Designing a minibinder against a Paenibacillus DUF1617 family protein

The surface this binder covers is a stretch of helices and a neighbouring loop on a DUF1617 family protein from Paenibacillus. The helices mix hydrophobic side chains with charged and polar ones, while the loop offers both side chains and exposed backbone. The binder, a helical protein of 83 residues, meets them mainly with its first and fourth helices and the adjoining loops. All structures here are computed, and every change in binding is a prediction rather than a measurement.

Target sequence, possibly one domain of the protein: MKLYKFELENFIAYLDKLKTDRTDTRHRVKFKGLLTDHYTELLNDANDINLDYVIKDKEGNPIVENGKYTFENDNERLSELNKLYNEEIVIDETDERKAMLLSVKESVINRGPTEFTGTEGDWYVRFCEIVEQIEYKDEQ

Starting binder sequence: SFRLKIMFFLGRVLLQGEASDLEEFEELFRKFVNEAKEETEDEEDKEFGDELLDILEEEIKKGKPIEEIVQALLKRVRQALKE

The first trial puts lysine in place of Leu4, in the binder's first helix, and predicted affinity is lower. The leucine rests against the target's Lys32. The lysine reaches Lys32 and Thr36, but brings two positive charges together, and repulsion is a likely cause of the drop. The backbone hydrogen bond from binder Ser1 to target Asp16 also goes. Leucine stays.

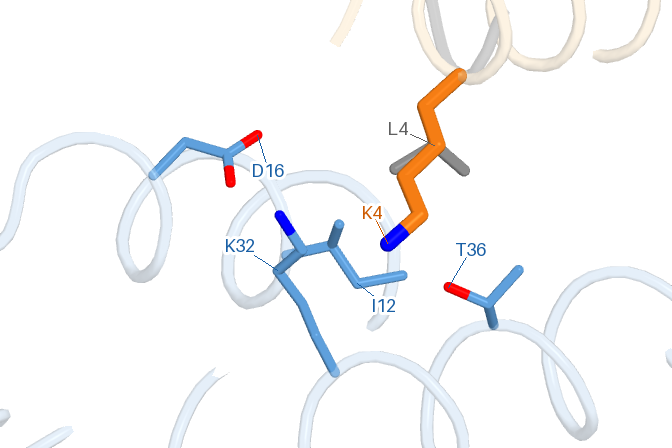
Lysine in place of Leu4 near target Ile12, Asp16, Lys32 and Thr36, with the old side chain gray, the new one orange and target residues blue. The close-ups each come from a single predicted structure, whose polar contacts are dashed; some don't hold up in repeat predictions, and the text doesn't count them.

With glutamine in place of Asp21, in the loop after the first helix, predicted affinity is essentially unchanged. The aspartate lies against the target's Asn66, which the glutamine only grazes. Neither that contact nor the negative charge seems to count for much, and the running best is still the starting design.

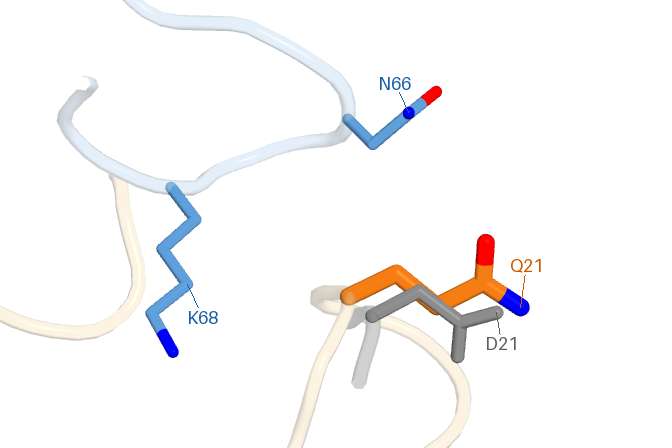
Glutamine in place of Asp21, with target Asn66 and Lys68.

Lysine in place of Phe8, in the first helix, makes predicted affinity far lower. The phenylalanine sits among the target's Glu9, Ile12 and Tyr39. With lysine the complex cannot be modelled reliably, so there are no new contacts to read. Presumably a flexible, charged chain is a poor substitute for a ring lying against hydrophobic neighbours, even with a glutamate nearby. The edit is dropped.

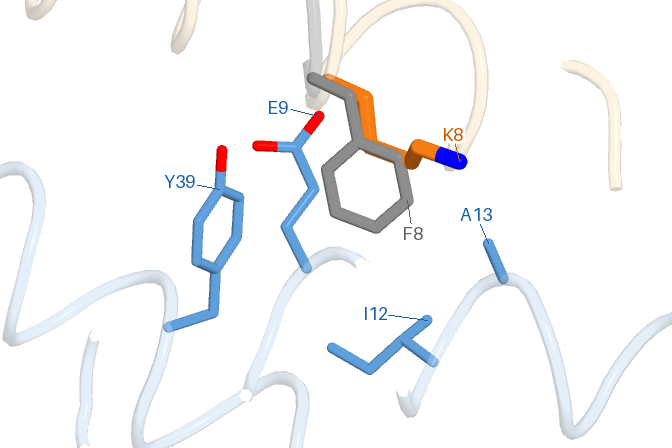
Lysine in place of Phe8, with target Glu9, Ile12, Ala13 and Tyr39.

Next comes isoleucine in place of Leu14, late in the first helix, and predicted affinity is higher. Leucine contacts the target's Leu43 and Asn47, whereas isoleucine settles against Ala46 and its backbone hydrogen bonds to Asn50. The two are isomers, so the gain probably comes from shape: branching closer to the backbone may seat the helix better over the small alanine. This design becomes the running best.

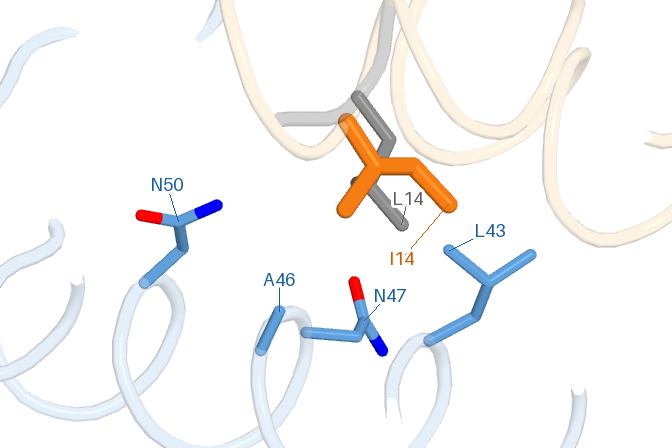
Isoleucine in place of Leu14, with target Leu43, Ala46, Asn47 and Asn50.

Isoleucine in place of Ser20, a loop residue, leaves predicted affinity about level. Both side chains merely brush the target's Lys68, so the added bulk finds little to cover. Binder Leu15 gains a contact with target Leu42 and binder Pro65 with Lys68, while binder Asp21 leaves Asn66. Serine is retained.

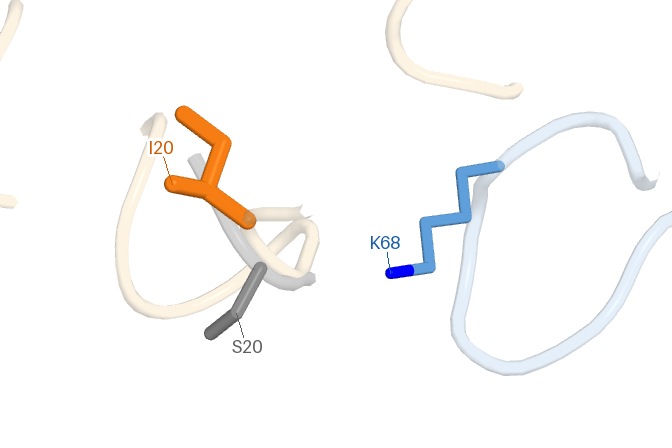
Isoleucine in place of Ser20, with target Lys68.

Predicted affinity also holds steady with glutamine in place of Arg78, in the fourth helix. The arginine leans on the target's Thr40 and hydrogen bonds to Asn44, and the shorter glutamine keeps only a faint touch on Thr40. That hydrogen bond appears dispensable, perhaps because water serves these polar groups about as well. The edit is not kept.

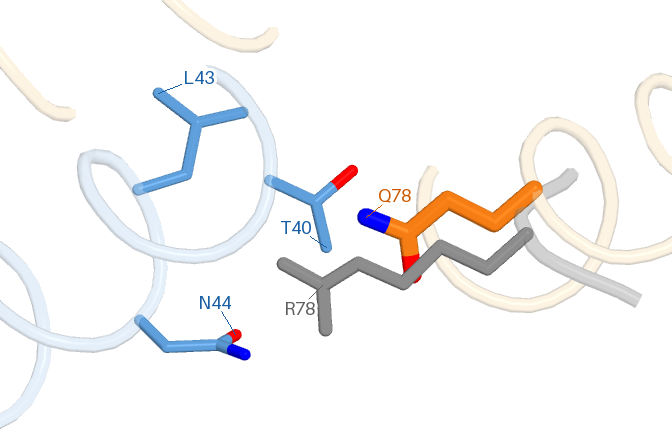
Glutamine in place of Arg78, with target Thr40, Leu43 and Asn44.

Glycine in place of Leu15, in the first helix, makes no real difference to predicted affinity. Leucine lies against the target's Leu43 and Tyr85, while glycine scarcely reaches Leu81 and Tyr85. One would expect a cost from removing a hydrophobic side chain. New contacts from binder Ile14 to target Asn47 and binder Leu22 to target Gly67 may compensate, though that is uncertain. The running best keeps leucine.

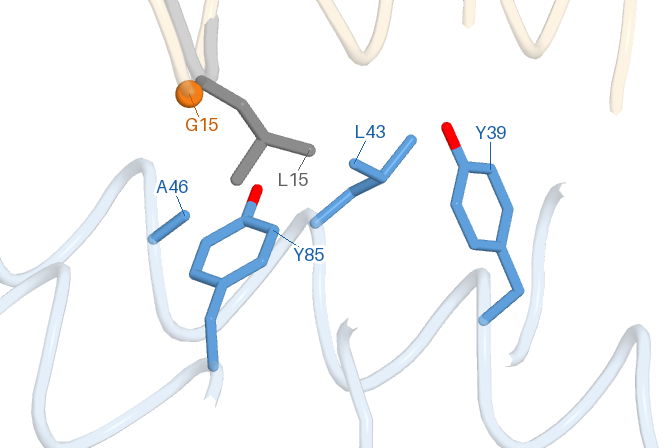
Glycine in place of Leu15, with target Tyr39, Leu43, Ala46 and Tyr85.

Threonine in place of Ile14 gives a far lower predicted affinity. The isoleucine's contact with target Ala46 and its backbone hydrogen bond to Asn50 give way to glancing contact with Leu43 and Asn50, although binder Gln71 now meets target Asn47. Threonine branches at the same atom as isoleucine but is smaller and polar. Taken with the leucine result, this suggests the position needs hydrophobic bulk as well as the right shape. Isoleucine remains.

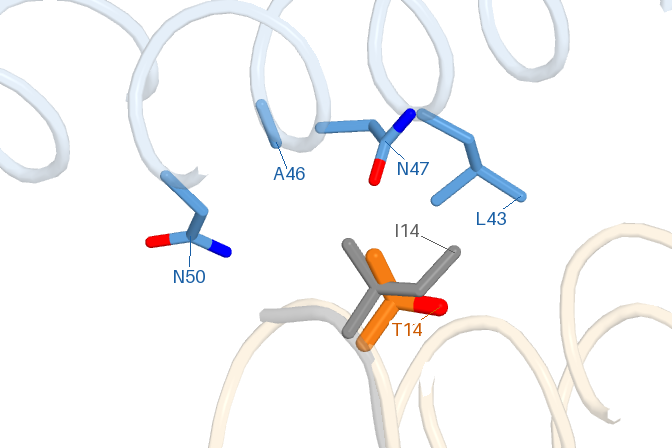
Threonine in place of Ile14, with target Leu43, Ala46, Asn47 and Asn50.

With methionine in place of Leu74, in the fourth helix, predicted affinity is lower. Either side chain contacts the target's Leu43, so the local contacts do not explain the drop. Binder Ile14 does lose its hold on target Ala46, hinting that the longer, more flexible methionine disturbs how the neighbouring helix sits. The edit is discarded.

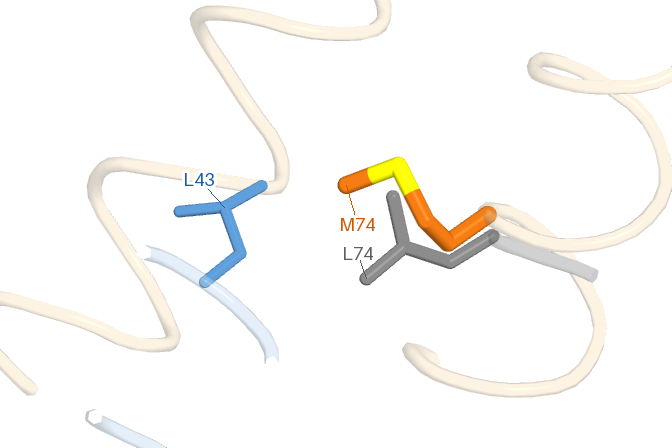
Methionine in place of Leu74, with target Leu43.

Phenylalanine in place of Glu18, in the loop after the first helix, yields a higher predicted affinity. The glutamate has no lasting contact with the target. The ring lies against the target's Asn50 and Phe71, and the residue's backbone hydrogen bonds to Lys68. Nearby, binder Gly17 gains a backbone hydrogen bond to target Arg77, and binder Ile14 and Leu15 pick up target Asn47 and Leu42, respectively. In exchange, binder Ala19 loses its backbone hydrogen bond to Lys68, and binder Asp21 and Leu22 let go of Asn66. Covering an aromatic patch and reseating the loop seem to outweigh these losses. The running best now carries Ile14 and Phe18.

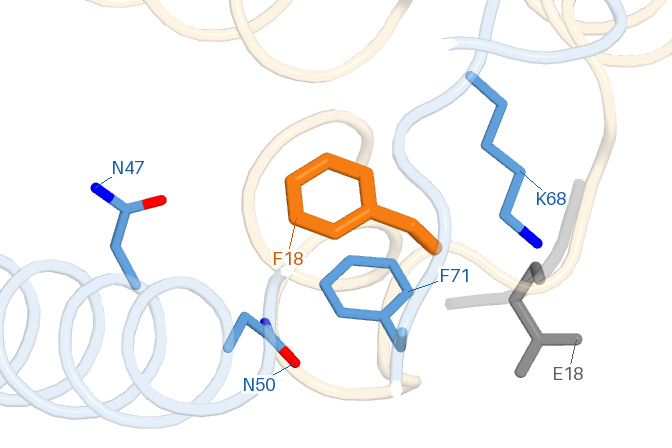
Phenylalanine in place of Glu18, with the old binder laid onto the new pose beside target Asn47, Asn50, Lys68 and Phe71.

Arginine in place of Leu28, in the second helix, has little effect on predicted affinity. Neither residue makes steady contact with the target, which probably explains why so large a chemical change passes unnoticed. It is not carried forward.

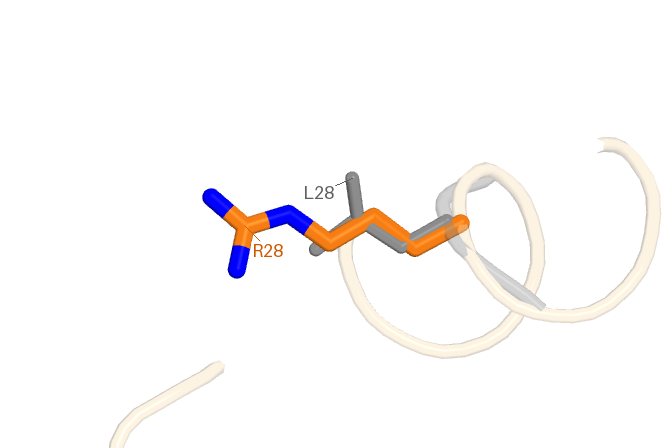
Arginine in place of Leu28, with no target residue close enough to draw.

Leucine in place of Phe8 results in lower predicted affinity. It still reaches the target's Glu9 and Tyr39, but no longer Ile12. Farther along, binder Phe18 loses target Phe71, while binder Leu15 and Ala19 gain backbone hydrogen bonds to target Tyr85 and Lys68, respectively. The penalty is milder than with lysine, suggesting that hydrophobicity does part of the job and the broad ring does the rest. Phenylalanine stays.

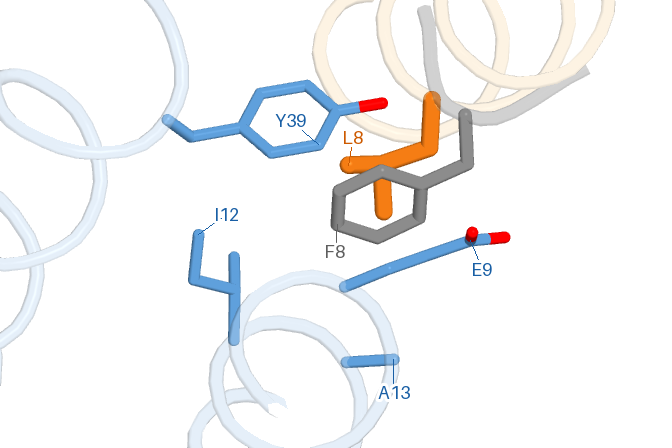
Leucine in place of Phe8, with target Glu9, Ile12, Ala13 and Tyr39.

For alanine in place of Glu38, in the second helix, predicted affinity is much the same. The position stays out of steady contact with the target in both designs. A hydrogen bond from binder Arg78 to target Asn44 appears without evident benefit, consistent with the earlier edit of that arginine. The running best stands.

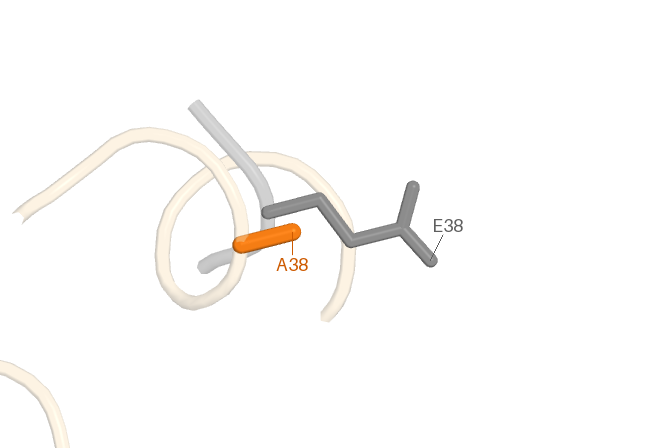
Alanine in place of Glu38, with no target residue near enough to show.

Lysine in place of Arg3, early in the first helix, leaves predicted affinity about where it was. The positive charge is preserved and neither side chain engages the target consistently, so the interface has little to respond to. Arginine is retained.

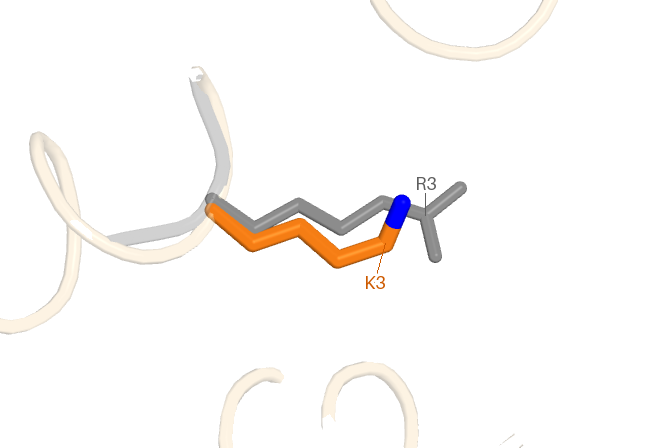
Lysine in place of Arg3, with no target residue within drawing range.

With serine in place of Glu67, in the fourth helix, predicted affinity is far lower. The glutamate lies along the target's Lys68 and Tyr69 and hydrogen bonds to the backbone of Tyr69. Serine still touches and hydrogen bonds to Tyr69, but loses Lys68. The disruption spreads: binder Gly17 loses its hydrogen bond to target Arg77, and Phe18 loses both Lys68 and Phe71, while binder Arg78 gains target Thr40. The longer, acidic side chain may hold the target's loop where Phe18 can use it. The edit is rejected.

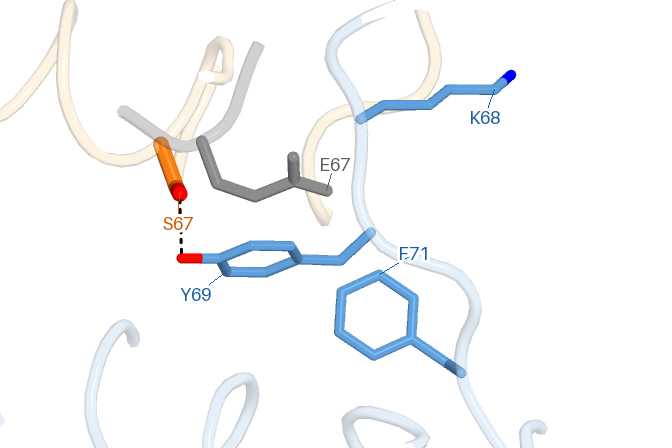
Serine in place of Glu67, with target Lys68, Tyr69 and Phe71.

Leucine in place of Gln71, also in the fourth helix, brings no appreciable change in predicted affinity. It makes fuller contact with the target's Asn47 than glutamine does, and binder Glu67 now touches target Phe71. A hydrophobic side chain may simply gain little against a polar amide. Glutamine stays.

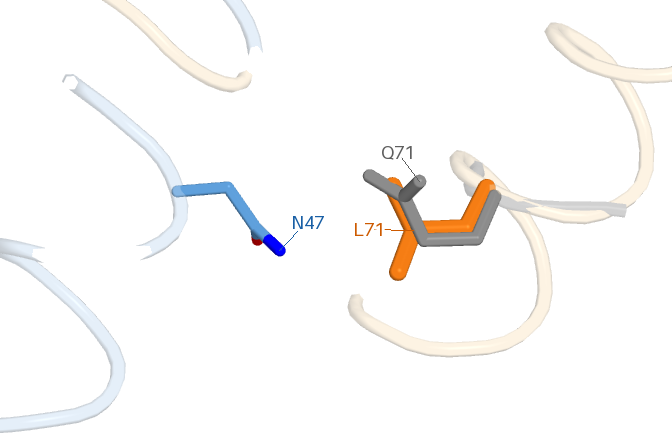
Leucine in place of Gln71, with target Asn47.

Phenylalanine in place of Leu22, in the second helix, gives a similar predicted affinity. Both rest on the target's Gly67. Binder Ser20 gains a backbone hydrogen bond to target Lys68, binder Glu68 lies against target Tyr69, and Arg78 hydrogen bonds to Asn44, but Phe18 slips off Phe71. The gains and the loss may cancel, and the edit is not kept.

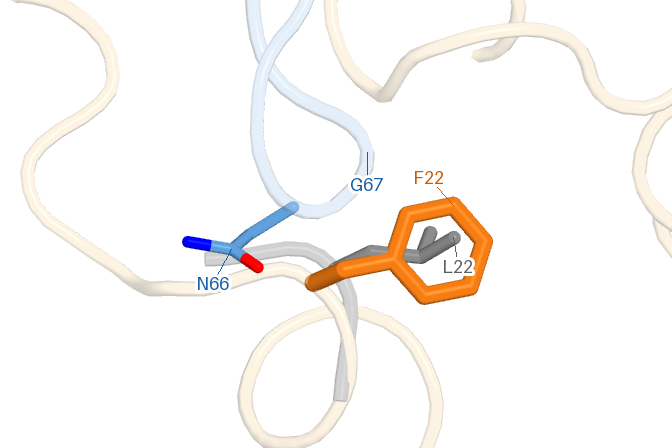
Phenylalanine in place of Leu22, with target Asn66 and Gly67.

The best design overall carries isoleucine in place of Leu14 and phenylalanine in place of Glu18. Its predicted affinity is far higher than that of the starting design, and its interface is modelled with confidence.

Final binder sequence: SFRLKIMFFLGRVILQGFASDLEEFEELFRKFVNEAKEETEDEEDKEFGDELLDILEEEIKKGKPIEEIVQALLKRVRQALKE

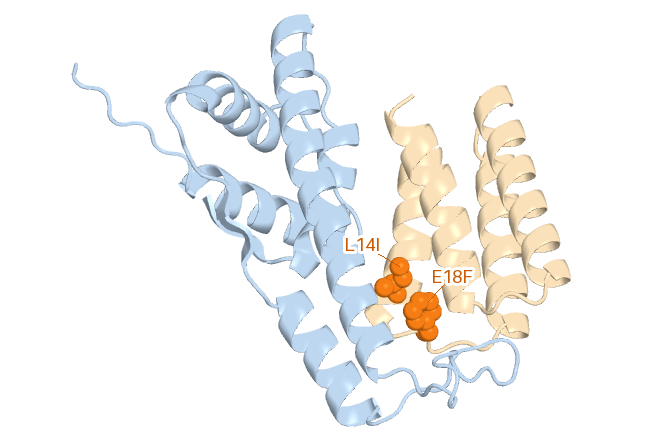
The whole final complex, with the target pale blue, the binder pale orange and the side chains that differ from the start as orange spheres.

The predictions favor a binder that holds both the target's helices and its loop. On the helices, they favor an aromatic ring at binder position 8, spanning target Glu9, Ile12 and Tyr39, isoleucine at 14 over Ala46, and leucine at 74 against Leu43. Toward the loop, they favor phenylalanine at 18 against Asn50 and Phe71, and glutamate at 67 along Lys68 and Tyr69. The salt bridge from binder Arg12 to target Glu9 and the backbone pairing of binder Ile66 with target Gly67 are present at both start and finish, but no edit tests them.

The changes to avoid, by these predictions, are a positive charge at binder position 4 beside target Lys32, a smaller or charged side chain at 8, a small polar one at 14 or 67, and methionine at 74. Binder positions 15, 20, 21, 22, 71 and 78 tolerate the substitutions tried, as do 3, 28 and 38 away from the interface, so a visible contact does not by itself mean higher predicted affinity.